# Side-chain changes in a minibinder against a GTP cyclohydrolase 1 type 2 homolog

Target, a GTP cyclohydrolase 1 type 2 homolog from Rikenellaceae: MKIKQITDVIERFAPLALQESYDNAGLVVGRPDSEVSRALLAVDVTEAVLDEAEREGCGLVITHHPIVFHPLKRFNSADCVQRCVERAIRSGIALYACHTNLDSTPHGMSWRLASLVGVGELRVLEPSPSGVPDAGFGVVGELCEAMPAEAFLRRVMERTGARVVRHSALGDRPVRRVAVCTGAGASLIGAARCAGADLYVTSDLKYNDFMTPDGAFVVADIGHFESEYCAIELLFDVLSKNLRTFAVRRSEASRNPVHYMV

Starting design, a 79-residue minibinder: MSYKDLSKEEKVKVIGKYLGLDDKETKKAYKKFRKERKKQLKEEGKEDFLDAIDYLDRAWMNWLIKNYPENYQKYLKNN

In silico complex, binder last:
């Protein structure tokens, strides 16, 4: 199957035009007219993921994060990025990224994470200026039944596999309205508050982001990898539904680079 | 013509209109946004980032959400 046939399926769901102006989504390594028999889905391109792609005969690796984000001037194996690009080229493995376009597409990553943790009636938190309905960053919606903040965060841990959640003071207010943004969503704290959310789930929060007043609005950091693993399941569903005879695999080597010592 | 091909001034107006502001209201609001953003970045020692294109559109949208809460509530209700 030609790589273009595969990437066309992805791009019908998550158009490249929806990516942020600074982004590098799309085919990073390889040719659209090249033929592949199998694709591997991962969060990141790593040497371990490329090892897996070779072992499993995957000529295409599809990731959420682009391996090349900043322009490269040299290829002399100086860092992990250069080594991965050099190896992918040598091994004939194509690299494709579905990045901020997958975050912002209608029913994209934040929609998927919100649904996983039981938030319904979803609306886009920060609308895309593109004018595409339901496109933008983050979502806000309702739990079917209000519940204690601690109980909701334990549900999040169970359904995402997050081992640690960093959070602001919980207070005694029940949670009904929840905002969600996959990845680094500190910039949407204000929008979540203005939307009237009782709790905001995201990742990569800094110390000062947890300074919320009196527990009336809870911010929760579930971990970047944990919040974005839904990209793998989302892409798997899109590809499997539209390419019935094409083998798509979820990477076992795509693992959280963050480790916890408690 | 896609949004990404618009000039900075056109992008500012498109975002303002998305939250229900006309061109005159948008121009006035954007001037206030720029003044407040400059002050915040100076306090953080990051004044060089004032015109960083990578974050300008989203910073502007988020500022409008916070400063025009009735317009934002209308957006949430209609979507």
């Amino acid at each position: 199957m030609k790589i273009k046939q595969i990437t066309d399926v992805i791009e019908r769901f998550a158009p490249l035009a929806l990516q942020e102006s600074y982004d590098n989504a799309g085919l990073v390594v390889g040719r659209p007219d090249s033929e592949v028999s199998r694709a591997l889905l991962a969060v990141d391109v790593t040497e371990a993921v490329l090892d897996e792609a070779e072992r499993e005969g995957c000529g295409l690796v599809i990731t959420h994060h682009p391996i090349v984000f900043h322009p490269l001037k040299r290829f002399n194996s100086a860092d992990c990025v250069q080594r991965c690009v050099e190896r992918a080229i040598r091994s004939g493995i194509a690299l494709y990224a579905c990045h901020t376009n997958l975050d912002s597409t209608p029913h994209g990553m934040s929609w998927r994470l919100a649904s996983l943790v039981g938030v319904g009636e979803l609306r886009v938190l920060e609308p895309s200026p593109s004018g595409v309905p339901d496109a933008g960053f983050g979502v806000v919606g309702e739990l079917c039944e209000a519940m204690p903040a601690e109980a909701f965060l334990r549900r999040v841990m169970e359904r995402t596999g997050a081992r640690v959640v960093r959070h602001s003071a919980l207070g005694d207010r029940p949670v009904r309205r929840v905002a969600v943004c996959t990845g680094a969503g500190a910039s949407l704290i204000g929008a979540a508050r203005c939307a009237g959310a009782d709790l905001y789930v995201t990742s990569d929060l800094k110390y000062n982001d947890f300074m919320t007043p009196d527990g009336a609005f809870v911010v929760a950091d579930i971990g970047h990898f944990e919040s974005e693993y839904c990209a793998i399941e989302l892409l798997f569903d899109v590809l499997s539904k539209n390419l019935r005879t094409f083998a798509v695999r979820r990477s076992e080597a795509s693992r959280n680079p963050v480790h916890y010592m408690v | 013509m896609s949004y990404k091909d618009l000039s900075k001034e056109e992008k500012v107006k498109v975002i303002g209109k998305y939250l229900g502001l006309d061109d005159k209201e948008t121009k006035k609001a954007y001037k206030k946004f720029r003044k407040e953003r400059k002050k915040q970045l100076k306090e953080e020692g990051k004044e060089d980032f004032l015109d960083a294109i990578d974050y300008l559109d989203r910073a502007w949208m988020n500022w409008l959400i916070k400063n025009y809460p009735e317009n934002y509530q209308k957006y949430l209700k209609n979507n």

The site centers on a target loop running from R123 to S130, which offers exposed backbone, the acidic E126 and the rings of P127 and P129. Nearby on the target are F137, V140, a helical surface from S187 to A195 and a loop carrying E20, S21 and Y22. The binder meets this site mainly through helices 1, 4 and 5. All structures here are modeled, and every effect on binding is a prediction drawn from them rather than a measurement.

## 1. K66E

K66E, in binder helix 4, gives a large predicted gain over the starting design. The lysine lies against target G190 and C194, while the glutamate touches only G190. No new bond accounts for the gain, so a plausible inference is that lysine is poorly suited to this spot. The change is carried forward.

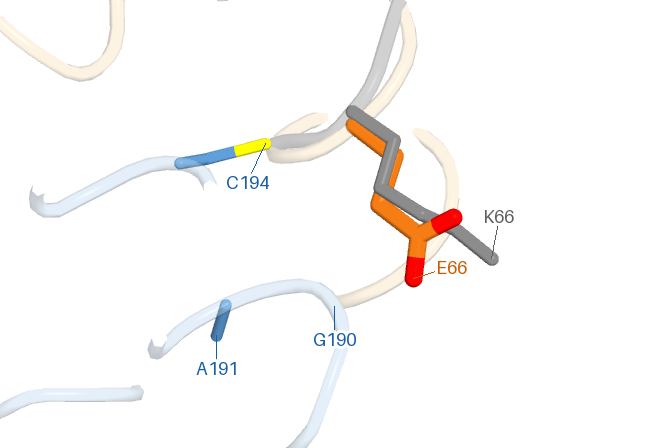
K66E beside target G190, A191 and C194, with the old side chain in gray, the new one in orange and target residues in blue. Here and below, any dashes link polar atoms that lie close in one sampled model; some don't hold up in repeat predictions, and the text doesn't count them.

## 2. I15K

Computed binding goes down sharply with I15K. In binder helix 1, isoleucine rests on target P129, whereas lysine finds no stable partner. The pose shifts, and new contacts, including a hydrogen bond from binder R58 to target S187, do not compensate. The proline ring probably needs a nonpolar neighbor here, and I15 stays.

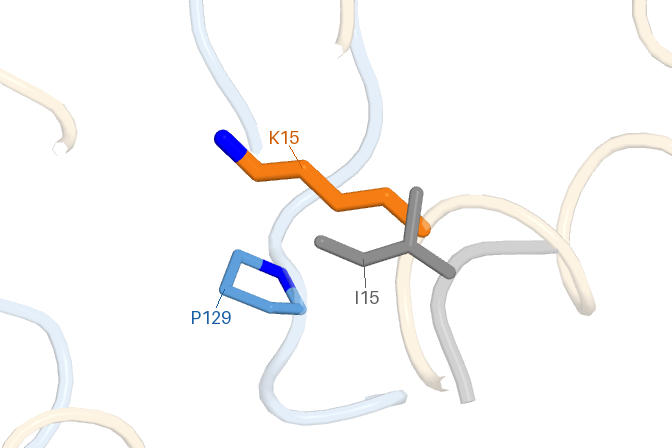
I15K with target P129.

## 3. K77H/N79S

K77H/N79S is predicted to be neutral. Both binder positions lie near the C terminus and initially only graze target R123. Histidine loses that touch, serine settles against R123, and binder Y18 picks up target P129. These peripheral adjustments appear to matter little, and the pair is not kept.

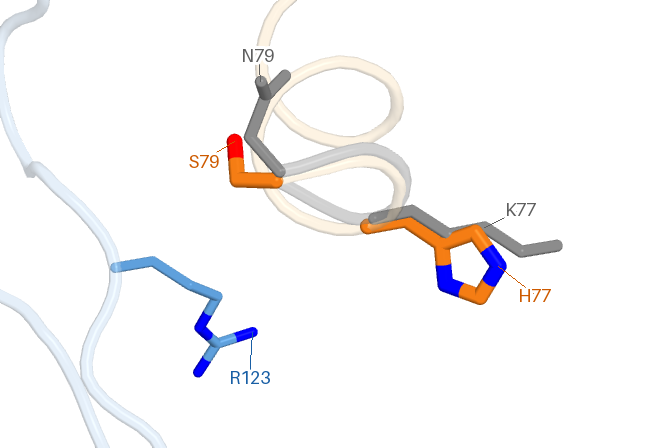
K77H/N79S with target R123.

## 4. R58K

R58K, in binder helix 4, is predicted to be deleterious. Lysine preserves the salt bridge to target E126 and the contact with F137, and it also reaches target E20. Positive charge alone therefore seems insufficient: the flat guanidinium group of arginine may fit the carboxylate and aromatic ring better. R58 is retained.

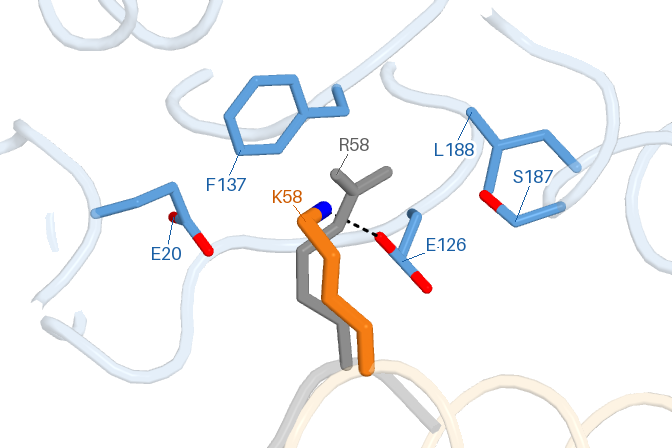
R58K among target E20, E126, F137, S187 and L188.

## 5. I53S/D54S

The predicted effect of I53S/D54S is positive. In the best design so far, neither of these binder loop residues holds a steady target contact. Afterward, S53 brushes target S21 and S54 sits against target Y22. Small, uncharged side chains may let the loops approach more easily, although neither change can be credited alone. Both are carried forward with K66E.

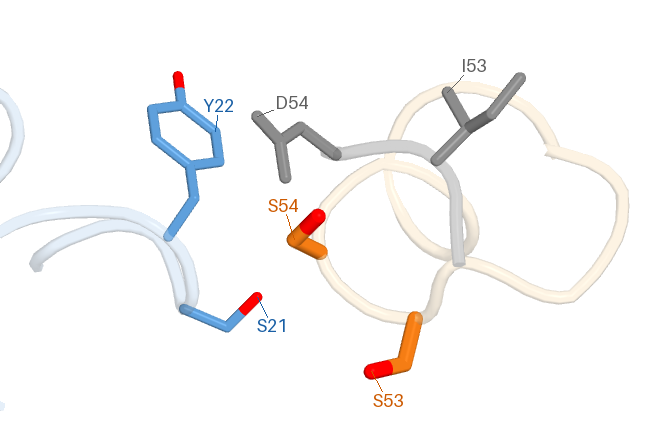
I53S/D54S with target S21 and Y22, the old binder superimposed on the new pose.

## 6. L76F

L76F, in binder helix 5, brings a predicted loss. Leucine contacts target A195, and phenylalanine extends that contact to target R123 and V140. Meanwhile, binder M61 comes away from target P127. The bulkier ring may gain its local contacts at the expense of the fit elsewhere, and leucine stays.

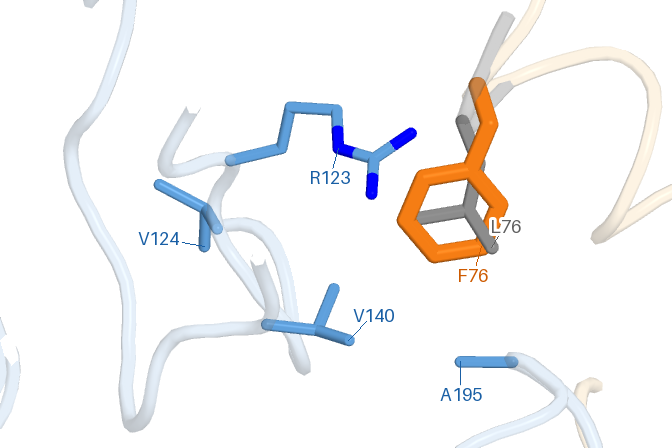
L76F among target R123, V124, V140 and A195.

## 7. Y72W/K77I

Y72W/K77I is predicted to be strongly harmful. In binder helix 5, Y72 hydrogen-bonds to the backbone of target L125 and lies against C194 and A195, while binder K77 has no stable contact. The candidate yields no reliable pose, so its contacts cannot be read. Tryptophan is larger than tyrosine and lacks its hydroxyl, making Y72W the likelier cause, but the pair does not isolate it. Neither change is kept.

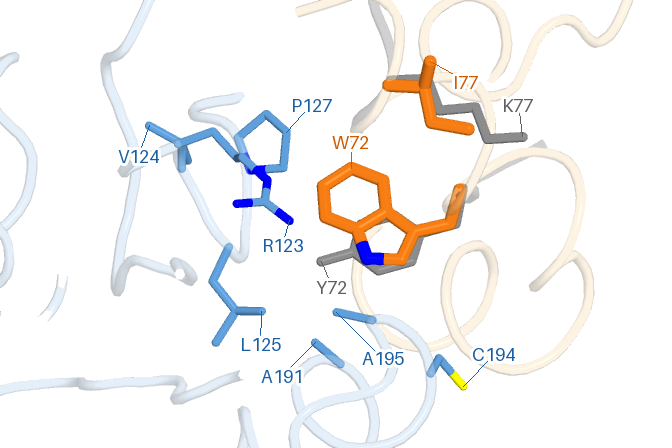
Y72W/K77I with target R123, V124, L125, P127, A191, C194 and A195.

## 8. Y75W

Y75W leaves computed binding about the same. This helix 5 tyrosine hydrogen-bonds to the backbone of target V124 and covers P127. Tryptophan gives up the bond but contacts both residues. Elsewhere, binder L76 reaches target V140, and binder R58 loses some packing against target E126. The broader ring may offset the missing bond, but the change is not adopted.

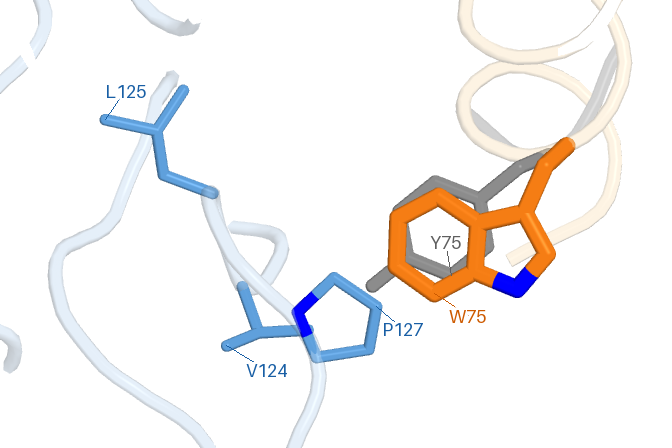
Y75W beside target V124, L125 and P127.

## 9. Y55Q

Y55Q is predicted to be harmless, with no gain either. At this binder loop position, tyrosine and glutamine both lean on target Y22, which suggests that the contact does not depend on pairing aromatic rings. The best design so far keeps Y55.

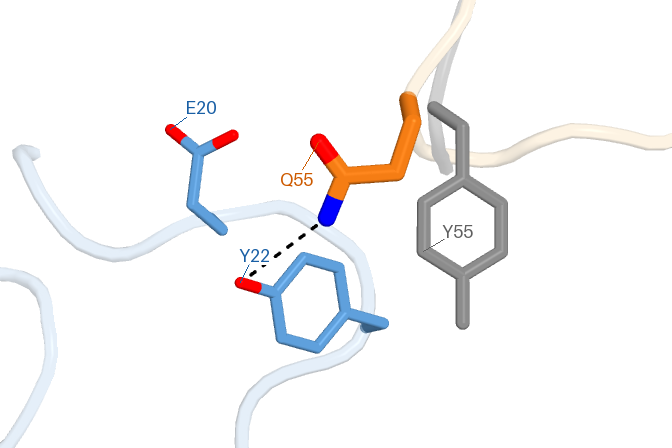
Y55Q with target E20 and Y22.

## 10. R58N

A large predicted loss follows from R58N. The binder arginine forms a salt bridge with target E126 and lies against E20 and F137; with asparagine, the binder cannot be placed with confidence. Asparagine is short and uncharged, so it presumably cannot replace these interactions. The smaller loss with lysine, which retains charge and much of the reach, fits this reading. R58 stays.

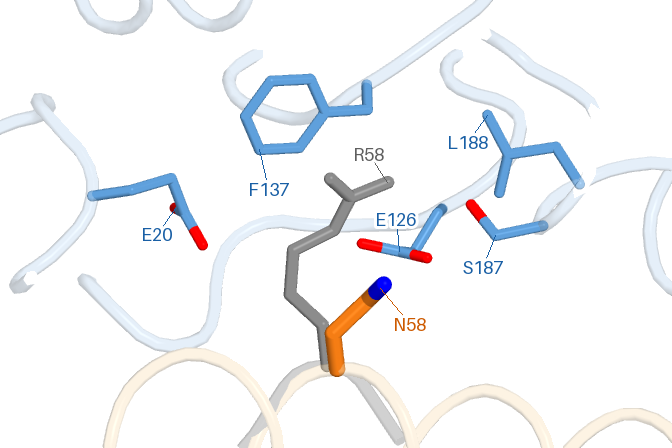
R58N superimposed on the earlier design's pose, with target E20, E126, F137, S187 and L188.

## 11. S54L/Y72D

With S54L/Y72D, computed binding goes down steeply. Beforehand, binder S54 touches target Y22, and binder Y72 links the target L125 backbone to C194 and A195. No dependable pose emerges afterward. Aspartate would put a short, charged group where a ring covers nonpolar surface, and leucine might crowd target Y22. Their contributions cannot be separated, and both are dropped.

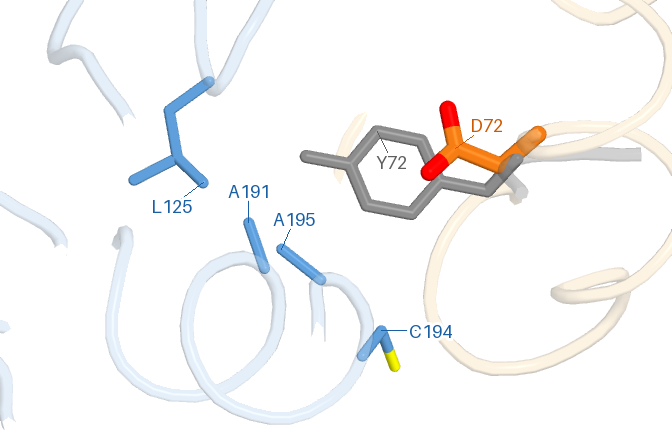
Y72D superimposed on the earlier design's pose, with target L125, A191, C194 and A195.

## 12. M61F

M61F, in binder helix 4, is predicted to be neutral. Phenylalanine keeps methionine's contact with target P127 and adds E126. Among other rearrangements, binder R58 gains a hydrogen bond to target S187 but leaves F137, and binder N62 loses its bond to target E126. The gains and losses may roughly cancel, and M61 is retained.

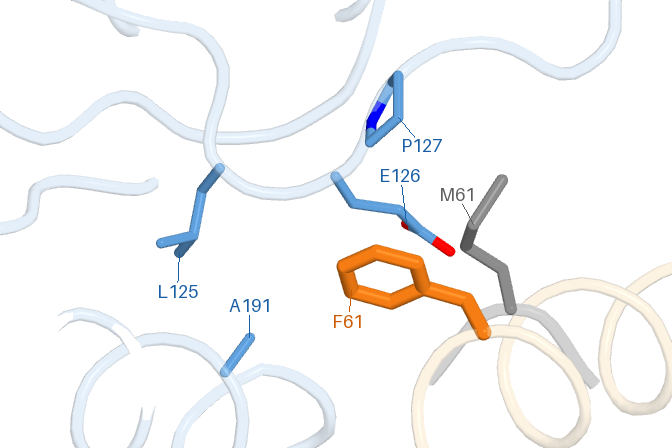
M61F among target L125, E126, P127 and A191.

## 13. Y18K

Y18K, in binder helix 1, is predicted to be beneficial. Both side chains rest against target P127, so the contacts do not explain the gain. The methylene groups of lysine can cover a proline ring while its charged tip remains in water, which may be why the contact survives. The change joins the best design so far.

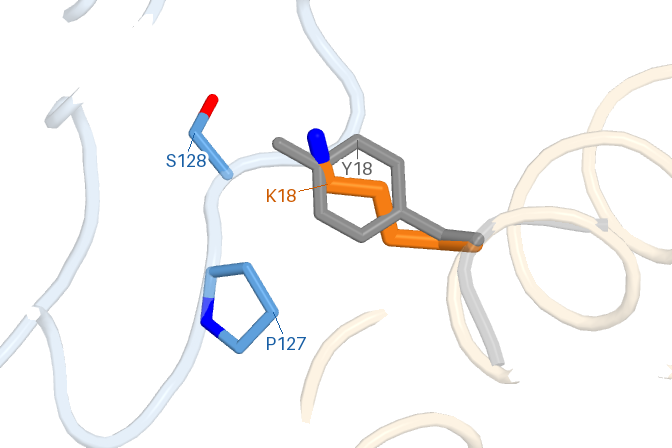
Y18K beside target P127 and S128.

## 14. M61N

The predicted effect of M61N is strongly negative. Methionine's nonpolar contact with target P127 gives way to a hydrogen bond with that residue's backbone. Binder K18 and I65 gain contacts with target S128 and E126, respectively, while binder R58 loses packing against E126. Since phenylalanine is tolerated at position 61, hydrophobic coverage appears more valuable than the new bond. Methionine stays.

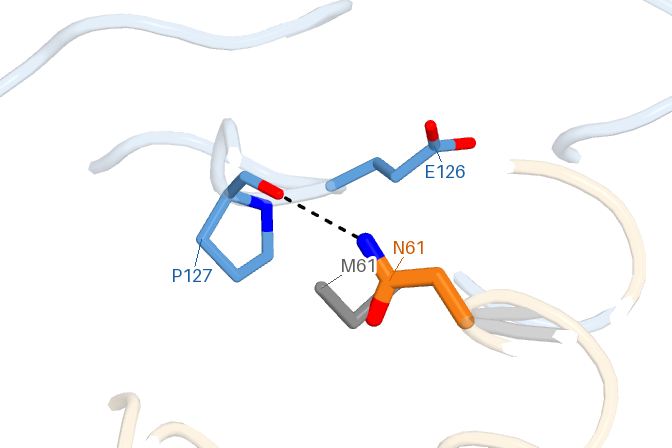
M61N with target E126 and P127.

## 15. E66L

E66L produces neither a predicted gain nor a loss. In the best design so far, glutamate touches target G190 and C194, whereas leucine touches only G190. Binder N62 also moves its hydrogen bond from target E126 to the backbone of target S187. The tolerance for leucine suggests that K66E helps by removing lysine more than by adding negative charge. E66 is kept.

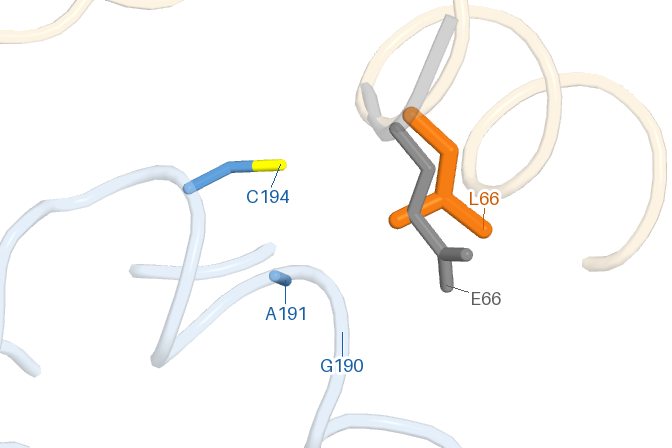
E66L beside target G190, A191 and C194.

## Final design and preferences of the site

The best design overall carries Y18K/I53S/D54S/K66E and shows a large predicted gain over the start, with a confidently modeled interface.

Final sequence: MSYKDLSKEEKVKVIGKKLGLDDKETKKAYKKFRKERKKQLKEEGKEDFLDASSYLDRAWMNWLIENYPENYQKYLKNN

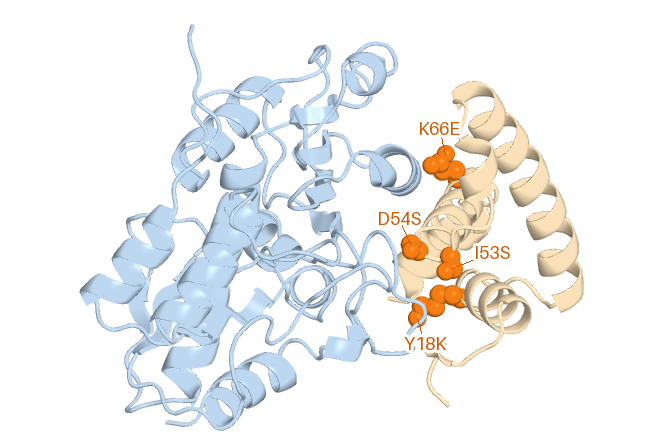
The final complex, with the target in pale blue, the binder in pale orange and side chains that differ from the start as orange spheres.

The predictions favor a binder that combines specific polar anchors with nonpolar cover for the target's prolines. Binder position 58 does best with arginine, paired with target E126 and lying against F137; lysine is less favorable and asparagine much less so. Tyrosine appears preferred at binder position 72, where it joins a backbone hydrogen bond to helix packing, although both replacements come with a second change. Binder I15 against target P129, and methionine or phenylalanine at binder position 61 against target P127, supply the hydrophobic contacts. Leucine is preferred to the bulkier phenylalanine at binder position 76.

Elsewhere on the binder, the predictions favor lysine at 18, serines together at 53 and 54, and glutamate or leucine at 66, while 55 accepts glutamine and 75 accepts tryptophan. They argue against lysine at 66, charged or small polar replacements at 15 and 61, and any loss of reach and charge at 58. Extra contacts or a new hydrogen bond do not bring a predicted gain when they cost the binder its nonpolar hold on target P127 or P129.